Client: The target is an HD family phosphohydrolase from Paenibacillus: MSVNGEQAVNGLTQLLVKDIVTYEHSIRVGKMAKLMAAYLNFDELQTQKLIAGCCLHDIGKVHIHDSILKKKSSLTQEEWKYMKCHAFFGVQMAIMEGITDQDVIDTIHYHHERWDGTGYPSGLKGNDIPVYARICSILDAFDCMISDRPYKKGMSIQHAREELLNQSYSQFDGHYVQVFLTIQDMILEHIQRDSVHSFAYHTRAIYHSGIV

The starting minibinder is: MDENTDYKLQVFLELLSALGKLVRYLKKNFGLSKEDIQMGIDAVLEAGENEELFEIKAKKVIEEIKSKRPIPDVPKLFRKFWVMRRIILAIMKV

The predicted pose of the binder on its target:
Amino acid sequence: MSVNGEQAVNGLTQLLVKDIVTYEHSIRVGKMAKLMAAYLNFDELQTQKLIAGCCLHDIGKVHIHDSILKKKSSLTQEEWKYMKCHAFFGVQMAIMEGITDQDVIDTIHYHHERWDGTGYPSGLKGNDIPVYARICSILDAFDCMISDRPYKKGMSIQHAREELLNQSYSQFDGHYVQVFLTIQDMILEHIQRDSVHSFAYHTRAIYHSGIV
Amino acid sequence: MDENTDYKLQVFLELLSALGKLVRYLKKNFGLSKEDIQMGIDAVLEAGENEELFEIKAKKVIEEIKSKRPIPDVPKLFRKFWVMRRIILAIMKV
Repeated sequence: MSVNGEQAVNGLTQLLVKDIVTYEHSIRVGKMAKLMAAYLNFDELQTQKLIAGCCLHDIGKVHIHDSILKKKSSLTQEEWKYMKCHAFFGVQMAIMEGITDQDVIDTIHYHHERWDGTGYPSGLKGNDIPVYARICSILDAFDCMISDRPYKKGMSIQHAREELLNQSYSQFDGHYVQVFLTIQDMILEHIQRDSVHSFAYHTRAIYHSGIV
Repeated sequence: MDENTDYKLQVFLELLSALGKLVRYLKKNFGLSKEDIQMGIDAVLEAGENEELFEIKAKKVIEEIKSKRPIPDVPKLFRKFWVMRRIILAIMKV
């Protein structure tokens, strides 16, 4: 794969050891990215870049101290400045792992930019935000909104949809919000159909057939 | 994108998800610490595709963990992690 696949797996493995919740979130965002790419008619290379960037978007959290990363109370202003650095740390980690694809790096770097230019780290606005980062931002936010936490239940699907719509052309590129909402039912059905049986079957077939 | 590439990407994502489930299972059912998991993962990464090296390194990790407490079935689970990683990497070479 042209997007440094082994290096991506090594980075994800570090995240898995560091924080399994963030790892699992990142893989779900990658799964949603695959479906987004299919609906957008991305070619093979574009699809691989979007999936890789989405899977890796939070790898910089490996370098956030657990006292801040797993803090149960509100972060101070200084702690927030440090937490925001995960985008920069993620770029540094991707480079150190040998990831060279600029579209993947840009996704990691800019996935917290906002359409209205009030995001971080650079305050990029509108179409100046790389496309894959604009898509990643939506998928990241959706998964975060619907996911349960130890002290807070996730939003309903309907409330998460309403929030994405309400933040269109403020937080998010509203064009890609509409794409996501169009295919959201397919995304949810696909995730629900991925069973242990289906996983075991495909793993066995791939391993024994020699396809890989 | 053709169906073969689509299928490989699907399996890639499903195997990455399964690695997470395996680690969660190890922590929950055997009480392995973050450091225990790190040692096991390091052994997997260092062995690469070399099965003999994996067996040597895995044995050392298990012996170190066992020096702290009894742990049944842990060797099988690290082997599953090792096999899944090899499949993921093989998919990515194509």

Consultant: All structures and outcomes here are computed, with no affinity measurements behind them.

Client: The first trial is K27M, in the binder's first helix, where Lys27 has no lasting contact with the target. Does the variant gain or lose predicted affinity?

Consultant: It gains predicted affinity and becomes the template, the best design so far. Met27 makes no lasting contact either. Binder Lys34 now rests against target Lys18, but the contacts don't really explain the gain.

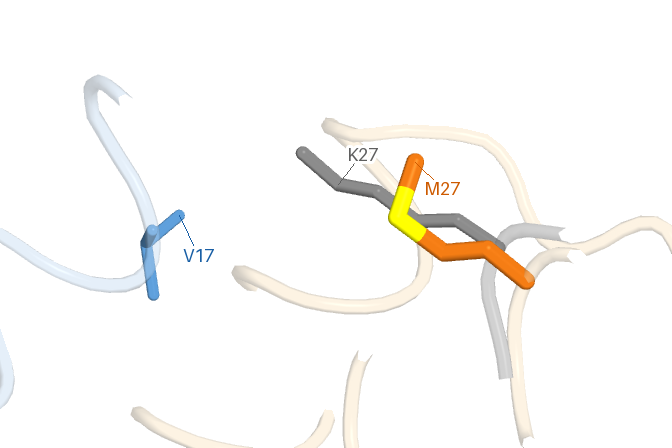
K27M near target Val17, with the old side chain gray, the new one orange and target residues blue. Only one of the repeated predictions is pictured each time, with dashes for its possible hydrogen bonds; a bond that most other predictions lack is treated as absent in the text.

Client: Next come L13D and I88V together. Binder Leu13 nestles among target Gly30, Lys31, Lys34 and Ile51, while Ile88, in helix 4, meets target Val9. Weaker or stronger?

Consultant: Much weaker in the prediction, so the template stays. Asp13 keeps only target Lys31, Val88 hardly reaches target Val9, and binder Glu14 loses its salt bridge to Lys31. Lysines have long hydrocarbon stems, so that pocket probably prefers leucine to a short, charged side chain. The shortening at position 88 may share the blame.

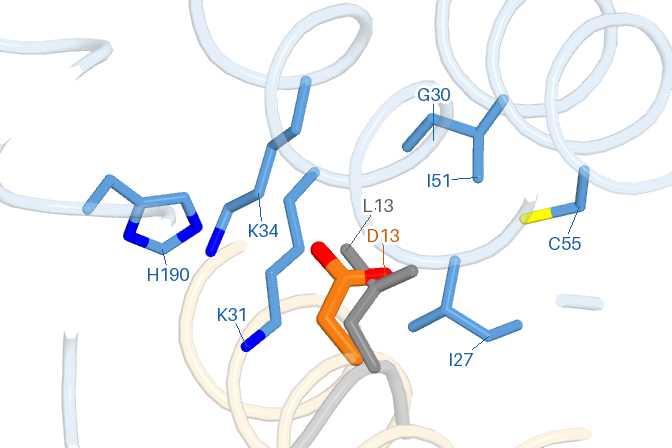
L13D among target Gly30, Lys31, Lys34 and Ile51.

Client: In the binder's second helix, Leu45 grazes target Asn10 and Thr13. With L45I, is binding increased, decreased or unchanged?

Consultant: Predicted binding is essentially unchanged, and we keep leucine. Ile45 brushes only target Thr13. At the fringe of the interface, the branching of the side chain seems to matter little.

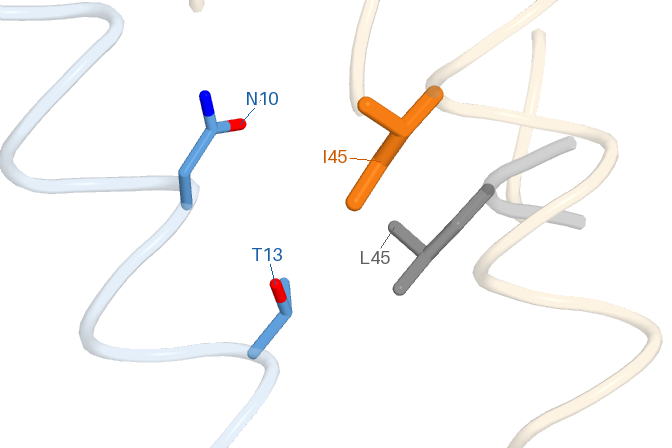
L45I beside target Asn10 and Thr13.

Client: Binder Ile87, in helix 4, lies against target Thr203. Imagine a version differing from the template only by I87V. How would its affinity compare?

Consultant: The expected affinity is comparable, so the template stands. Val87 leans on target Ile206 instead. One hydrophobic contact apparently substitutes for another.

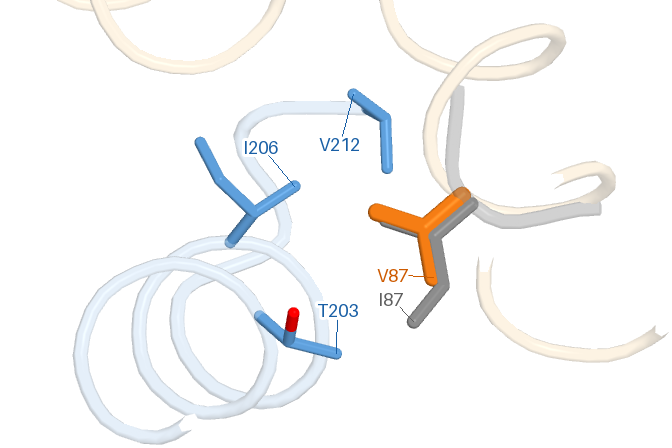
I87V with target Thr203, Ile206 and Val212.

Client: Binder Leu16, in helix 1, contacts target Leu12 and Ile27, and its backbone hydrogen-bonds to target Tyr23. Does L16I give the target a stronger partner?

Consultant: No, an equivalent one by prediction, and it isn't adopted. Ile16 loses target Leu12 but keeps Ile27 and the backbone bond. Retaining those with an equally greasy side chain may be enough.

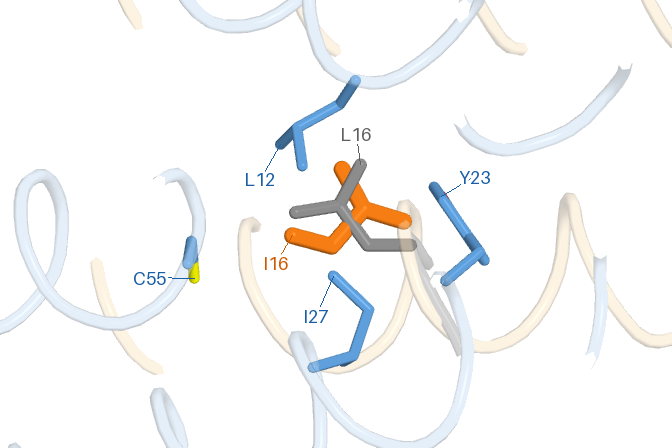
L16I among target Leu12, Tyr23 and Ile27.

Client: Further along that helix, binder Arg24 lies across target Ile20 and Glu24, forming a salt bridge with the glutamate. Does R24E gain or lose affinity?

Consultant: It loses predicted affinity, and arginine stays. The bridge and the packing disappear, leaving the binder's new glutamate close to the target's Glu24. Trading attraction for repulsion is the likely cause.

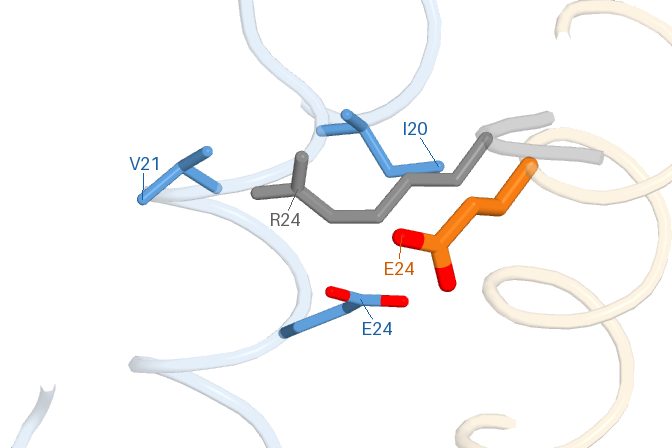
R24E facing target Ile20, Val21 and Glu24.

Client: Binder Arg85, in helix 4, hydrogen-bonds to target Asn10. Weaker or stronger with R85M?

Consultant: Neither, as modelled, so the template is retained. Met85 cannot make that bond and only skims target Val9 and Thr13. Elsewhere some packing is gained and some lost. The bond to Asn10 looks dispensable.

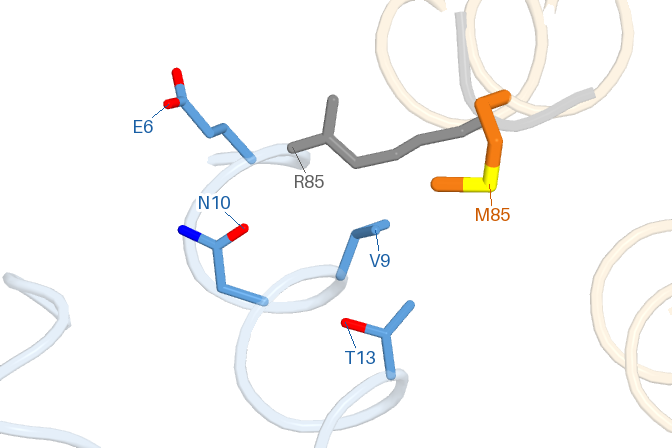
R85M near target Val9, Asn10 and Thr13.

Client: Now D6S with L15G, both in helix 1. Binder Asp6 forms a salt bridge with target Lys34, and Leu15 sits against target Phe199. How would you classify the effect on binding?

Consultant: Predicted binding is increased, and both changes enter the template. Ser6 hydrogen-bonds to target Lys34, while Gly15 scarcely touches Phe199. Binder Val11 now meets Phe199, and binder Phe12 and Glu14 reach target Val9 and Ser195, respectively, although binder Leu16 loses target Leu12. Removing the leucine may let the helix settle differently, but neither change can be credited alone.

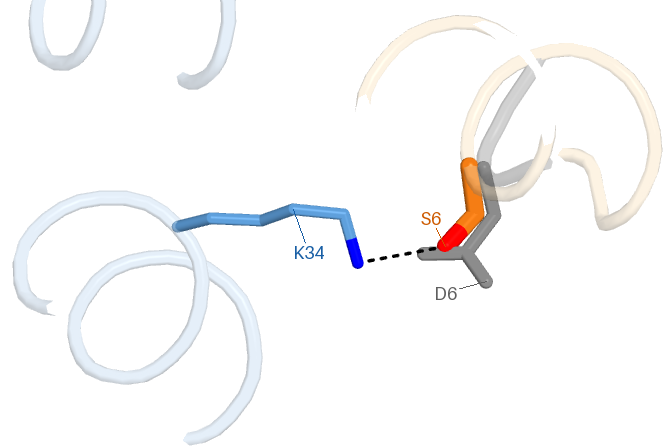
D6S beside target Lys34.

Client: Binder Met84, in helix 4, also rests on target Phe199. How would a version differing only by M84Y compare?

Consultant: Its computed affinity is roughly unchanged, and methionine remains. Tyr84 keeps the Phe199 contact, and a salt bridge appears between binder Lys21 and target Asp194. An aromatic ring seems to suit the phenylalanine about as well as methionine does.

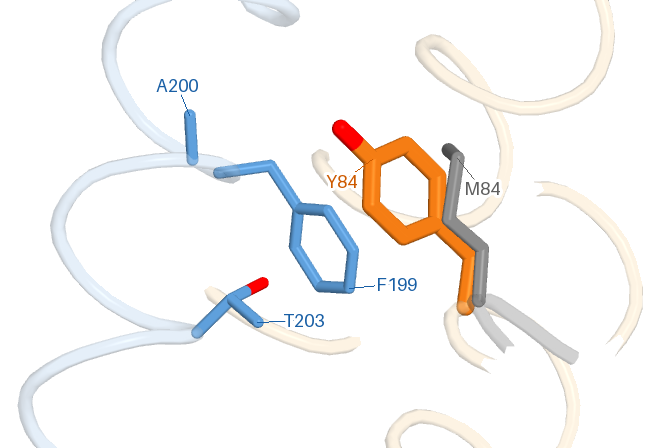
M84Y with target Phe199, Ala200 and Thr203.

Client: In helix 1, binder Gly15 lies just within reach of target Phe199, and Gly20 of target Leu16, Ile20, Tyr23 and Glu24. Do G15F and G20L together make a stronger partner?

Consultant: No, a far weaker one is predicted, and both glycines stay. The complex has no reliable arrangement, so new contacts can't be read from it. Crowding is plausible where a helix passes so close to the target. Position 15 has already accommodated leucine, which casts some suspicion on position 20, but this trial doesn't separate them.

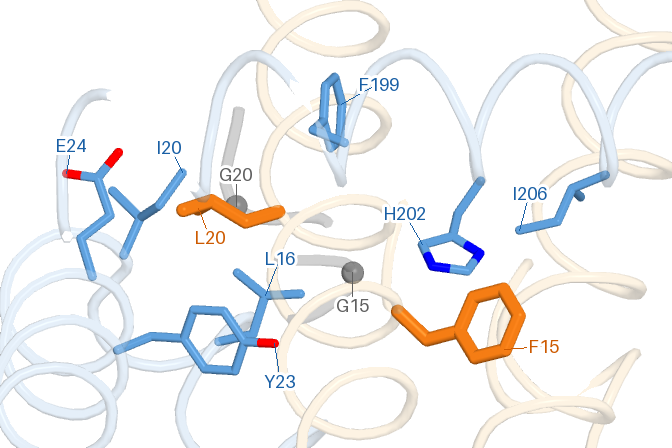
G20L and G15F with target Leu16, Ile20, Tyr23 and Phe199.

Client: Back to binder Met84 and its contact with target Phe199. Does M84K gain or lose affinity?

Consultant: It loses a great deal of predicted affinity and is dropped. Lys84 still lies against Phe199, so the contacts alone don't explain the loss. Since methionine and tyrosine both serve, I infer that a positive charge is costly in this hydrophobic setting.

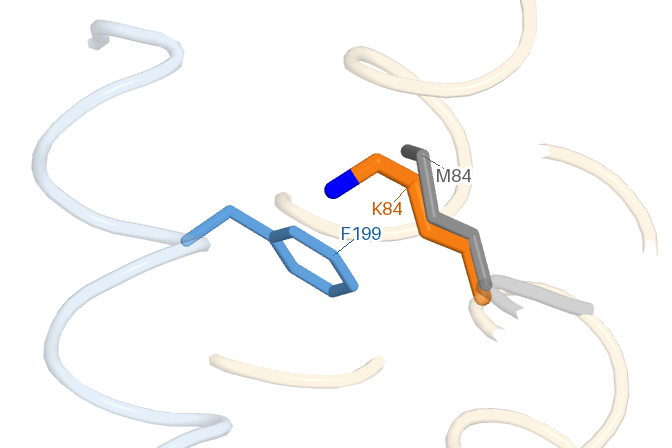
M84K against target Phe199.

Client: Early in helix 1, binder Tyr7 rests against target His202 and hydrogen-bonds to it. Weaker or stronger with Y7Q?

Consultant: Neither in the prediction, so tyrosine stays. Gln7 only grazes His202, while binder Gln10 gains a hydrogen bond to target His190. Either that compensates, or the tyrosine's contact contributes little.

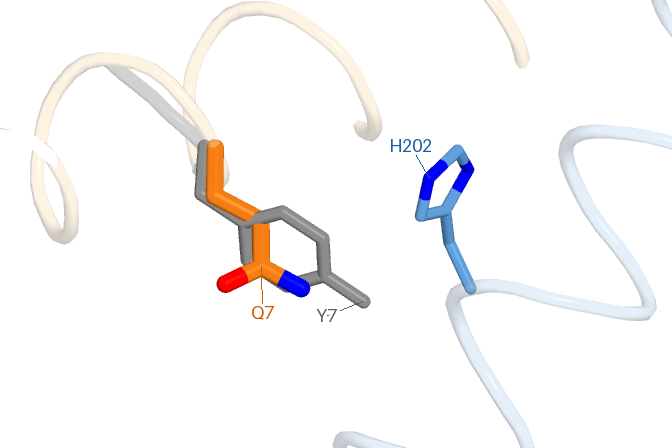
Y7Q beside target His202.

Client: Midway along helix 1, binder Ser17 hydrogen-bonds to target Ser195. Does S17D leave binding increased, decreased or unchanged?

Consultant: About unchanged, as computed, and it isn't carried forward. Asp17 keeps that bond, nestles against target Ser195 and Lys31, and forms a salt bridge with the lysine. The cost of stripping water from the charges may cancel the benefit of pairing them.

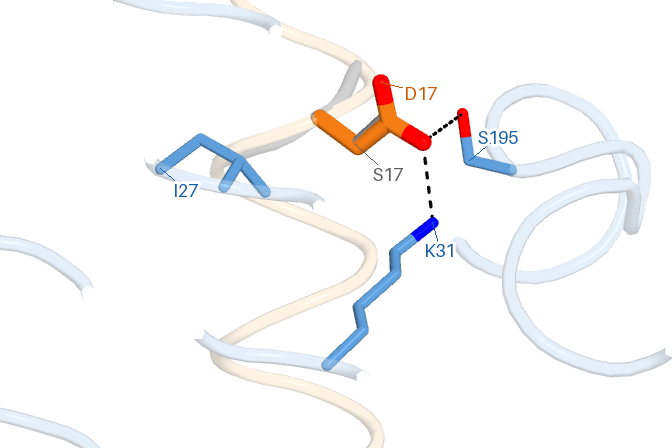
S17D with target Ile27, Lys31 and Ser195.

Client: Late in helix 4, binder Ala90 just brushes target Val212. Imagine the template with only A90F. How would its affinity compare?

Consultant: The predicted affinity is comparable, so alanine remains. Phe90 lies against target Ile206 and Ile211, and binder Ile87 picks up target Tyr207. The chemistry matches, but this end of the target may be too mobile to reward extra packing.

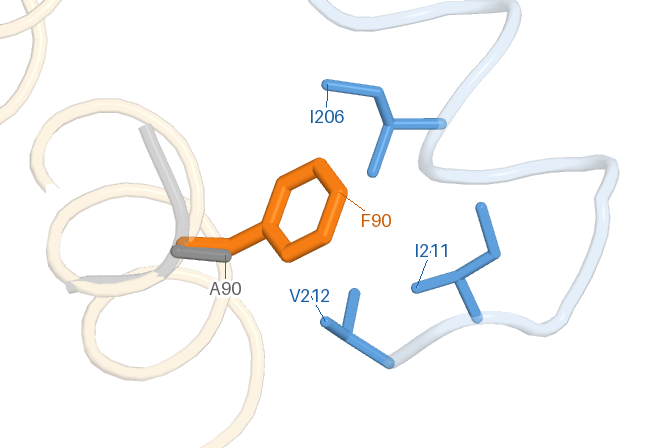
A90F among target Ile206, Ile211 and Val212.

Client: Binder Phe12, in helix 1, contacts target Val9, and Ser17 has its bond to target Ser195. Does combining F12L and S17A give a stronger partner?

Consultant: No, an equivalent one in the model, and the template holds. Leu12 has no persistent target contact, and Ala17 only skims target Tyr23, Ile27, Lys31 and Ser195. Binder Met92 takes up target Val9, and binder Leu16 regains target Leu12. Neither lost interaction seems essential, though those gains may mask a cost.

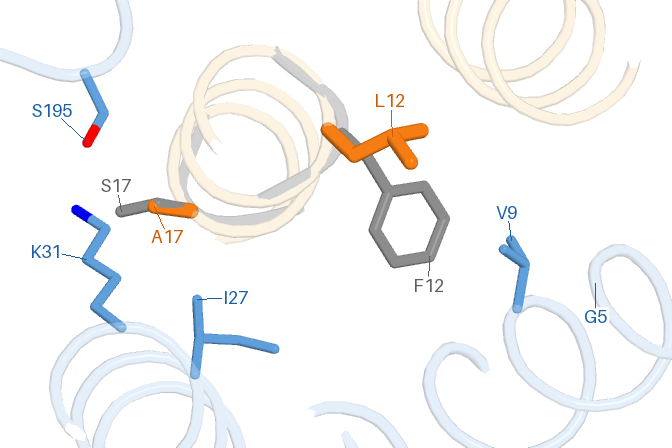
S17A and F12L with target Val9, Ile27, Lys31 and Ser195.

Client: Binder Ser6 hydrogen-bonds to target Lys34, and binder Arg85 to target Asn10. Does S6W with R85Q gain or lose affinity?

Consultant: Neither; predicted affinity is conserved, and we take up neither change. Trp6 spreads over target Lys34, Leu35 and Ala38. Gln85 touches target Val9 and hydrogen-bonds to target Thr13. Both positions seem able to swap one interaction for another, unless opposite effects are cancelling.

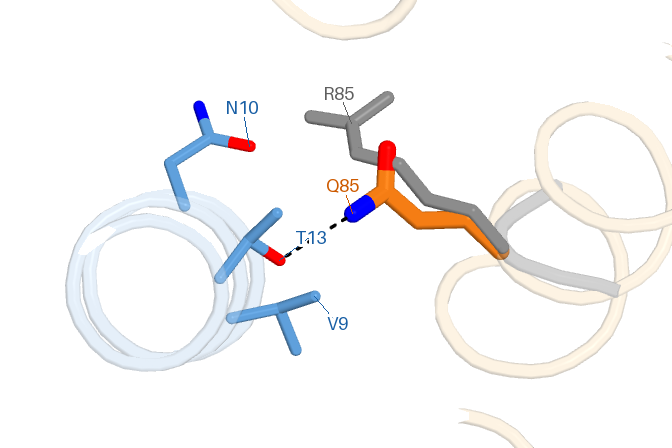
R85Q near target Val9, Asn10 and Thr13.

Client: Near the binder's C-terminus, Met92 makes only glancing contact with target Gly5. Weaker or stronger with M92K?

Consultant: Stronger in the prediction, and it becomes the template. Lys92 forms a salt bridge and a backbone-to-backbone hydrogen bond with target Glu6, and lies along target Val9. Lysine probably suits this spot by offering a charge to the glutamate and a hydrocarbon stem to the valine. The whole binder also shifts: its Tyr7 leaves target His202 for Ser209, its Phe12 meets target Ala8, and its Leu9 loses target Lys34. The gain may therefore extend beyond the new bridge.

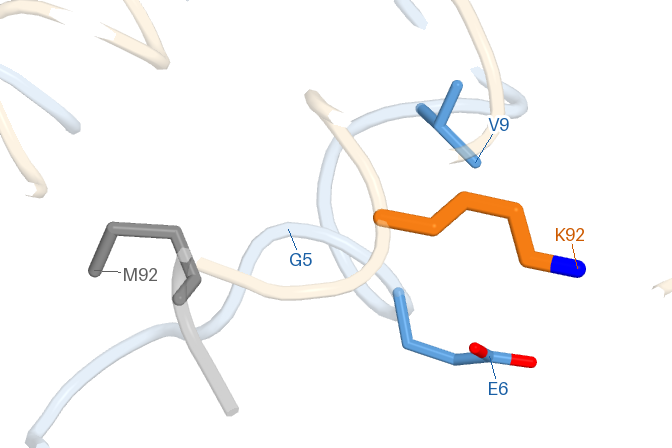
M92K with target Gly5, Glu6 and Val9, the old binder overlaid on the new pose.

Client: Which design is best overall?

Consultant: The one carrying D6S, L15G, K27M and M92K. It is predicted to bind far better than the start, with a confidently modelled interface: MDENTSYKLQVFLEGLSALGKLVRYLMKNFGLSKEDIQMGIDAVLEAGENEELFEIKAKKVIEEIKSKRPIPDVPKLFRKFWVMRRIILAIKKV

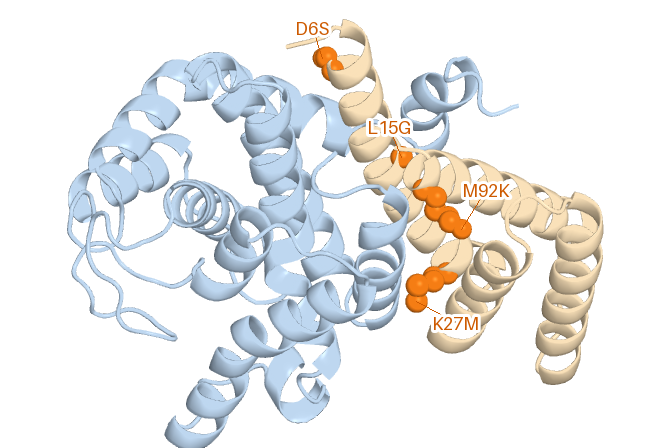
The final complex, with the target pale blue, the binder pale orange and side chains that differ from the start as orange spheres.

Client: So what does this target want from a binder?

Consultant: The predictions favor a long first helix with hydrophobic side chains along the target. Binder Leu9 meets target Gln48 and Ile51, Leu13 fills the pocket by target Lys31, Lys34 and Ile51, and leucine or isoleucine at 16 covers target Ile27. Binder Val23 lies on target Leu16 and Ile20. In the final model, binder Lys21, Leu22, Tyr25, Lys80 and Val83 gather around target Phe199, though none was varied.

They also favor positive side chains opposite particular acids: binder Arg24 facing target Glu24, and binder Lys92 facing target Glu6. Position 84 does best uncharged, with methionine or tyrosine, as judged before the binder shifted.

They argue against glutamate at binder position 24 and lysine at 84. On the evidence of paired changes only, they also disfavor aspartate at 13 with valine at 88, and bulky residues at both 15 and 20. Binder positions 6, 7, 12, 17, 45, 85, 87 and 90 tolerate the alternatives tried, but extra contacts there do not by themselves raise predicted affinity.